Interviewer: A loop phenylalanine, touched by several residues of the nanobody's CDR3, stands out at this site on a TauD/TfdA-like domain-containing protein from Actinomycetes.

The target is: MTPLINPPSHSILRAEVVPPYGGDTLFTNVAAVYQGLSPAVRGFIDGLRAEHRFGATLAFERSAEKIGELVRGKPLAAIHPVVRVHPETNERVVYVNQFFTKEIVDLSPRESRHILDLLFEQISRPEYSVRFKWEPGSVAFWDNRATLHLAPRDFEHLDRERVLHRITLVGDIPVGPDGRPSEPLEGQFFGAA

The starting nanobody is: EVQLVESGGGLVQPGGSLRLSCTTSTSLYRLARVGWYRQAPGKQRELVASIDVFNDTNYADSMKGRFTISRDNARNTVFLEMNNLTTEDTAVYYCNADEWIGPDSYLDYWGQGTQVTVSS

Modelled complex:
Amino acid sequence: MTPLINPPSHSILRAEVVPPYGGDTLFTNVAAVYQGLSPAVRGFIDGLRAEHRFGATLAFERSAEKIGELVRGKPLAAIHPVVRVHPETNERVVYVNQFFTKEIVDLSPRESRHILDLLFEQISRPEYSVRFKWEPGSVAFWDNRATLHLAPRDFEHLDRERVLHRITLVGDIPVGPDGRPSEPLEGQFFGAA
Amino acid sequence: EVQLVESGGGLVQPGGSLRLSCTTSTSLYRLARVGWYRQAPGKQRELVASIDVFNDTNYADSMKGRFTISRDNARNTVFLEMNNLTTEDTAVYYCNADEWIGPDSYLDYWGQGTQVTVSS
Repeated sequence: MTPLINPPSHSILRAEVVPPYGGDTLFTNVAAVYQGLSPAVRGFIDGLRAEHRFGATLAFERSAEKIGELVRGKPLAAIHPVVRVHPETNERVVYVNQFFTKEIVDLSPRESRHILDLLFEQISRPEYSVRFKWEPGSVAFWDNRATLHLAPRDFEHLDRERVLHRITLVGDIPVGPDGRPSEPLEGQFFGAA
Repeated sequence: EVQLVESGGGLVQPGGSLRLSCTTSTSLYRLARVGWYRQAPGKQRELVASIDVFNDTNYADSMKGRFTISRDNARNTVFLEMNNLTTEDTAVYYCNADEWIGPDSYLDYWGQGTQVTVSS
């Protein structure tokens, strides 16, 4: 949930009921994504910042309209660095996602779209990713500051249940390579902090 | 919005072959899955084949061995190779794609369809 000023640091997911095939999760190493970019592209994005907004992507807005708009009436948005410095490892990571990253600040809408599309394409590449197969009782624990997860669409299994239990941990305010922290736009901090 | 443009349909004789193409307006890396469906007159729309971001494929049982789905990431295009066609393969073929809008949430898009007619 990167629209939060302090997005979750870790997530734990336990599978209770999973279909016999399908439903795998892709986990992408976003530090590897950063290192896989050319030095010129890394230098360009190191100082960029982006707005993350709940319900702000075109795809999400269309989904909300089609499904009867059961999800939102509360605005939630923050400005985060496009490149985040991991607070424990000091690695640089590409810190955008196609779910919540609306636009890069101080670029034209067209420029922002093309830069984000380039980064989203890198995030989905198999060479930066692992495929995790869920079985009943599987537990996955991951660091959201160093990974991005994507679930393939579970196709043709309407009579198959998928029951997973999720816990998230409160995270820090992201910081970019220049030491500049994220800024809130709308909404509250996650947790009691 | 993702736009899907099908091409390659047409008239073909029984036993013939066709290659359908679906070109997407966005990178295939942003799409969880791209698939082909077909609908014959008076019948329900049915899955033909699908391919995900990992190149894992799924085929309807009746198409196994005759149809091959593939993707060209550089050209944002998904292909359906159809071999040994019969009159029962006559249908409108639709491209469908799923775009992630959350880690396990999707928005799907449909193309306009391309007609495939198998007759002598």

How should I read the comparisons?

Designer: All structures and outcomes are computed predictions, not measurements. Numbering is sequential along each chain, not by an antibody scheme, and that phenylalanine is target Phe99. Each variant is built on the running best and compared with it.

Interviewer: What does R33K do in CDR1?

Designer: Binder Arg33 rests against target Phe155. The mutation is predicted to be probably harmful. The variant cannot be placed reliably, so it is only a guess that arginine's flat guanidinium suits this loop better.

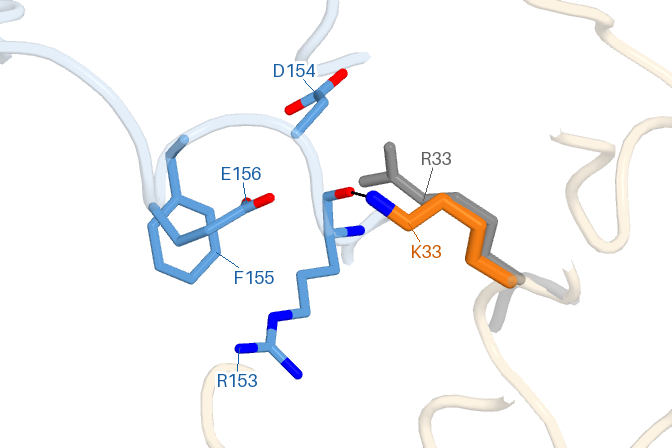
R33K beside target Arg153, Phe155 and Glu156, with the old side chain gray, the new one orange and target residues blue. These views use one predicted model apiece and draw its polar contacts as dashes; the discussion ignores those that don't recur across predictions.

Interviewer: And R30Q+G102D?

Designer: Binder Arg30 grazes target Gln98 and Phe120, while Gly102 in CDR3 brushes target Phe99. Computed binding goes down. There is no dependable structure to explain why, and either mutation could be responsible.

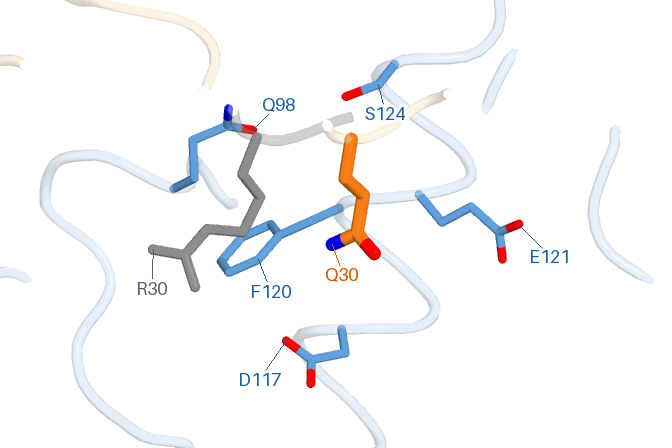
R30Q near target Gln98, Asp117 and Phe120.

Interviewer: What about D98Q in CDR3?

Designer: Binder Asp98 lies against target Arg153 in a salt bridge. Replacing it is predicted to be neutral. The glutamine finds no lasting partner and binder Trp100 leaves target Gln98, but binder Phe54 and Asp56 gain packing on target Ser129 and Arg131, respectively. The bridge seems dispensable. The starting design remains the running best.

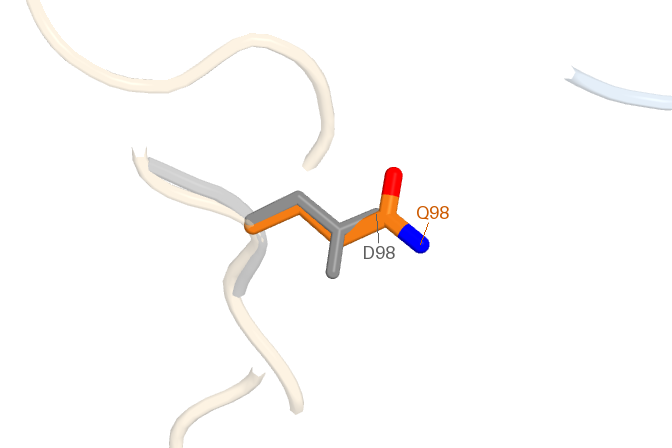
D98Q, with the old binder laid onto the new pose and no target residue near enough to draw.

Interviewer: How does W100I+D104E+S105T fare?

Designer: In CDR3, Trp100 sits against target Gln98, Phe99 and Leu150, Asp104 skims target Ala151, and Ser105 has no consistent contact. This variant comes out ahead in the prediction and becomes the running best. The binder shifts: Ile100 keeps target Phe99, Glu104 forms a salt bridge with target Arg166, and Thr105 stays free. Binder Ile101 and Leu107 lose their packing on target Ala59. The longer acid's reach may explain the gain, but no mutation is isolated.

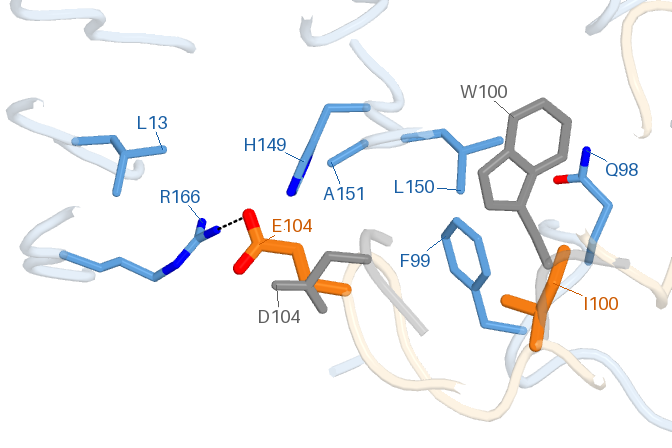
W100I and D104E among target Phe99, Leu150, Ala151 and Arg166.

Interviewer: What happens with D56R in CDR2?

Designer: Binder Asp56 makes a salt bridge with target Arg131. With the charge reversed, predicted affinity rises, and Arg56 is carried forward. It now sits near that same positive target residue, which does not explain a gain. Elsewhere, binder Glu104 settles against target Ala151 and binder Thr105 against target Ile67, so the benefit may be indirect.

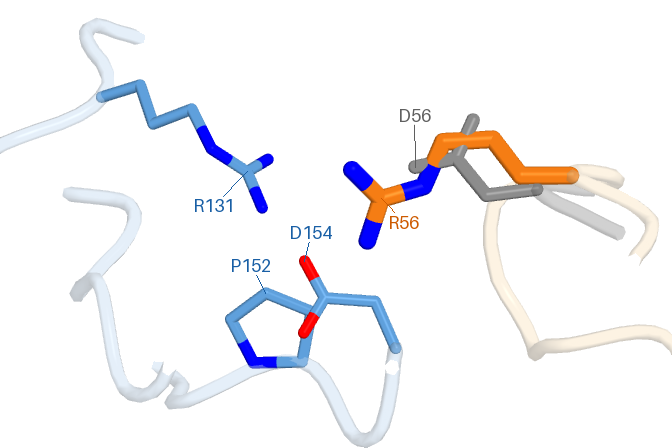
D56R near target Arg131, Pro152 and Asp154.

Interviewer: And R30G?

Designer: In the running best, binder Arg30 hydrogen-bonds to the backbone of target Gln98 and Thr101 and leans on target Phe120, close to the target's positive Lys102. Glycine is predicted to be strongly deleterious. No reliable binding arrangement emerges, plausibly because removing the side chain removes a link to both a target loop and a helix.

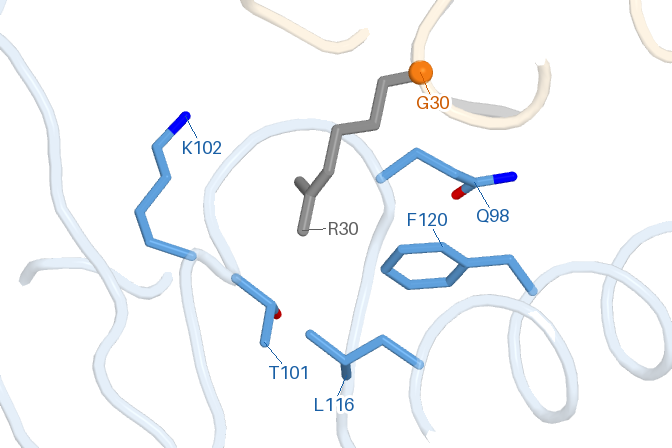
R30G with target Gln98, Thr101, Lys102 and Phe120.

Interviewer: What about R56G+P103G?

Designer: Binder Arg56 neighbours target Arg131. Pro103 in CDR3 nestles against target Phe99 and His149, with a backbone-to-backbone hydrogen bond to target Ala151. The pair comes out behind in the prediction. Binder Gly56 has no stable contact, Gly103 only brushes target Phe99 and Phe100, and binder Glu104 loses its packing on target Ala151. Losing proline's rigid ring may loosen the loop, though the other mutation could contribute.

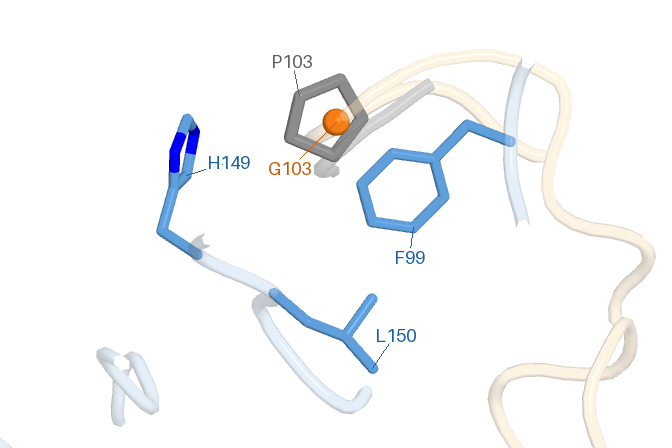
P103G beside target Phe99, His149 and Leu150.

Interviewer: How about E104D+D108Y+Y109D in CDR3?

Designer: Binder Glu104 touches target Ala151 and at this stage pairs with target Arg162. Binder Asp108 and Tyr109 graze target Arg62 and Ala59, respectively. Predicted affinity falls. The new Asp104 bridges to target Arg166, Tyr108 skims target Arg153 and Glu156, and Asp109 has no regular partner. Despite added packing by binder Pro103 and Tyr106, target Arg153 loses its packing with binder Arg33 and its bridge to binder Asp98. That disturbance may matter, but the shorter acid cannot be singled out.

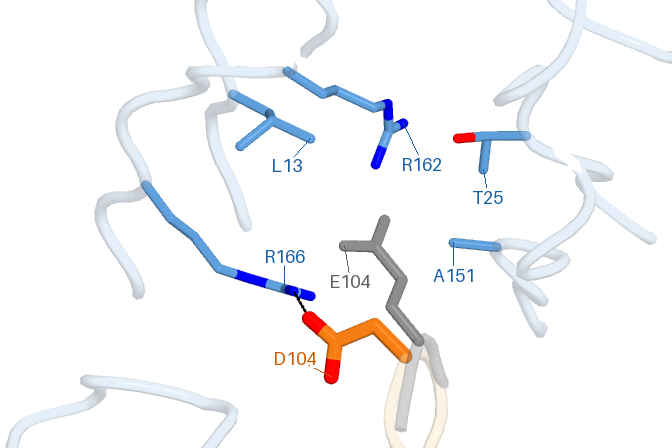
E104D near target Ala151, Arg162 and Arg166.

Interviewer: What does Y29N+R30K+D98R do?

Designer: Binder Tyr29 lies along the target helix at Asp117, Phe120 and Glu121. Binder Arg30 holds the target backbone at Gln98 and Thr101, and binder Asp98 pairs with target Arg153. Computed binding goes down sharply, with no trustworthy placement. Lost aromatic packing, lysine's more limited hydrogen bonding and a positive charge facing target Arg153 are all possible causes.

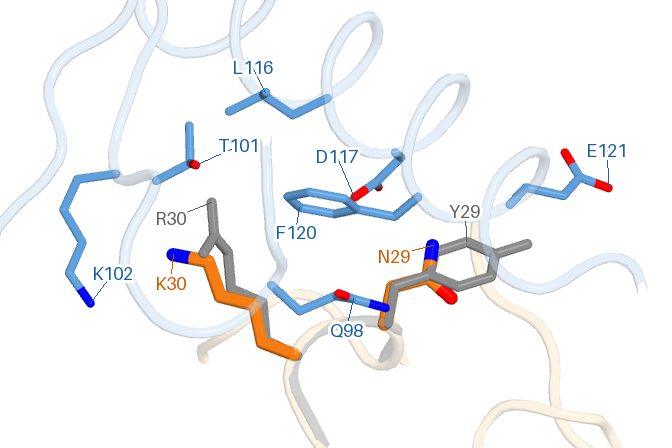
R30K and Y29N, with the variant laid onto the earlier design's pose, near target Gln98, Thr101, Asp117 and Phe120.

Interviewer: And S27A+V53L+F54T?

Designer: Ser27 in CDR1 hydrogen-bonds to target Asp117. In CDR2, Val53 just reaches target Ser124, and Phe54 covers target Leu26, Ser124, Leu150 and Pro152. The combination is predicted to be very harmful. Binder Ala27 loses its contact, Leu53 meets target Leu26 and Leu150, and Thr54 touches target Leu26 and hydrogen-bonds to target Arg131. The binder shifts, its Arg30 trading the backbone bonds for a salt bridge with target Asp117. New polar contacts apparently cannot replace the earlier arrangement.

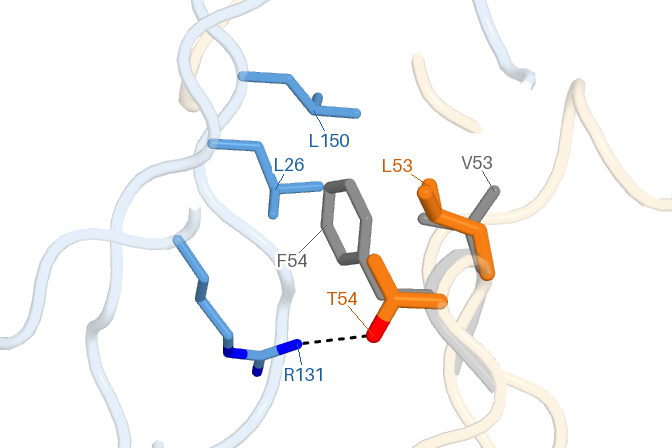
F54T and V53L, with the old binder laid onto the new pose, beside target Leu26, Arg131 and Leu150.

Interviewer: What about V53I+G102D+L107N?

Designer: All three binder residues make only glancing contact: Val53 with target Ser124, Gly102 with target Phe99 and Phe100, and Leu107 with target Ala59 and Ser63. The variant comes out far behind in the prediction. Yet Ile53 now meets target Gln98, Asp102 presses on target Phe100, and Asn107 hydrogen-bonds to target Arg62, while binder Glu104 and Thr105 lose packing. A charge against aromatic rings may be costly. That fits both variants containing G102D, though neither isolates it.

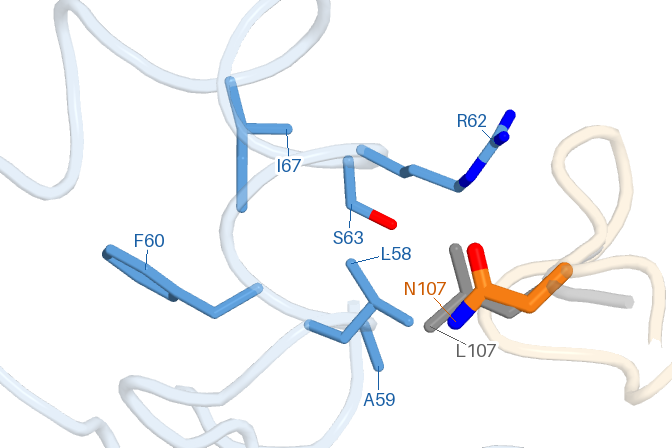
L107N near target Ala59, Arg62 and Ser63.

Interviewer: How does Y29T+R30T compare?

Designer: Binder Tyr29 covers the target helix, and Arg30 links target Phe120 to the nearby loop backbone. Predicted affinity falls steeply. Binder Thr29 still touches target Asp117 and Phe120, hydrogen-bonding to the former, but Thr30 hardly reaches target Gln98 and Phe120. Threonines are probably too short to span this patch.

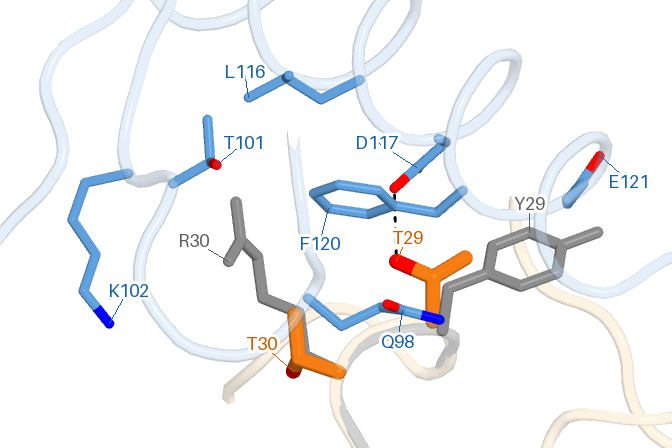
Y29T and R30T with target Gln98, Asp117, Phe120 and Glu121.

Interviewer: And D98S+I100W?

Designer: Binder Asp98 bridges to target Arg153, and binder Ile100 contacts target Phe99 and Leu150. The pair is predicted to be beneficial and joins the running best. Binder Ser98 only grazes target Arg153. The restored Trp100 spreads over target Gln98, Phe99 and Leu150 and hydrogen-bonds to the backbone of target Ala151, while binder Pro103 gains target Phe100. The indole's broad surface and donor group may help, although the serine could contribute, and an earlier winning variant gave up this tryptophan.

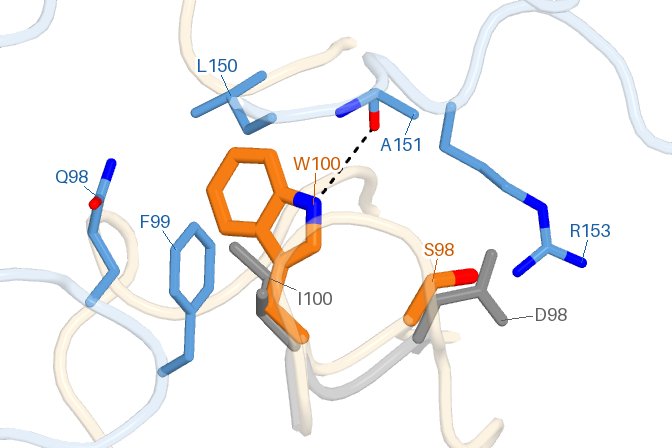
I100W and D98S among target Gln98, Phe99, Leu150, Ala151 and Arg153.

Interviewer: What does Y29F do?

Designer: Binder Tyr29 still lies on target Asp117, Phe120 and Glu121. Removing just its hydroxyl is predicted to be highly deleterious, and no convincing complex results. The hydroxyl may suit those acidic neighbours, but the tyrosine's packing contacts do not explain so large an effect.

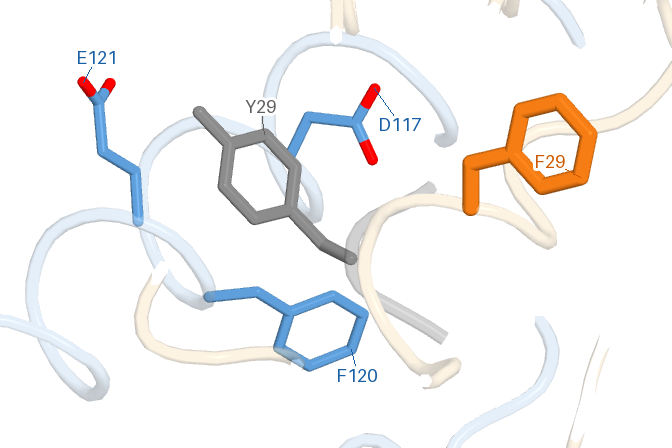
Y29F, with the variant laid onto the earlier design's pose, beside target Asp117, Phe120 and Glu121.

Interviewer: And R30W?

Designer: Binder Arg30 bonds to the backbone of target Gln98 and Thr101 and rests on target Phe120. Computed binding goes down. Tryptophan contacts target Leu116 and Phe120 and hydrogen-bonds to target Asp117, but the backbone bonds disappear, as does binder Glu104's bridge to target Arg166. Bulk seems an incomplete substitute for arginine's hydrogen bonding.

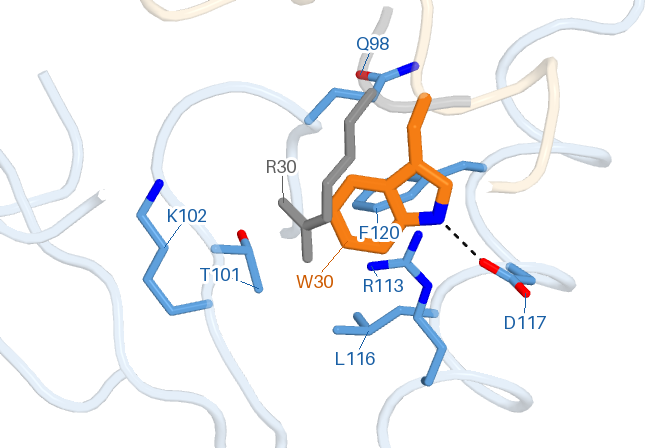
R30W near target Gln98, Thr101, Leu116, Asp117 and Phe120.

Interviewer: Which design is best overall?

Designer: The one carrying D56R+D98S+D104E+S105T, with binder Trp100 as at the start. It comes out far ahead of the starting design in the prediction, with a confidently modelled interface.

Its sequence is: EVQLVESGGGLVQPGGSLRLSCTTSTSLYRLARVGWYRQAPGKQRELVASIDVFNRTNYADSMKGRFTISRDNARNTVFLEMNNLTTEDTAVYYCNASEWIGPETYLDYWGQGTQVTVSS

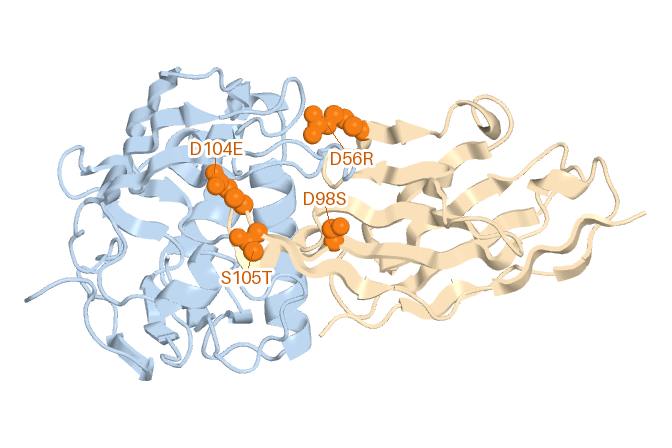
The whole final complex, with the target pale blue, the binder pale orange and side chains that differ from the start as orange spheres.

Interviewer: So what does this target want from a binder?

Designer: In CDR1, the predictions favor Tyr29, hydroxyl included, on the target helix around Phe120, and Arg30 reaching the backbone of target Gln98 and Thr101. Binder Arg33 is probably worth keeping, and at binder position 56 arginine is favored over aspartate, for unclear reasons.

Combined mutations give less direct support to binder Phe54 on target Leu26 and Leu150, binder Trp100 and Pro103 around target Phe99, and binder Glu104 near target Arg166. Binder position 98 seems to need no acid and accepts a neutral polar residue. The predictions argue against replacing binder Tyr29 or Arg30 and, more tentatively, against aspartate at binder position 102 or glycine at 103. Overall they favor ring packing combined with hydrogen bonds to the target backbone, and an added salt bridge is no guarantee of a gain.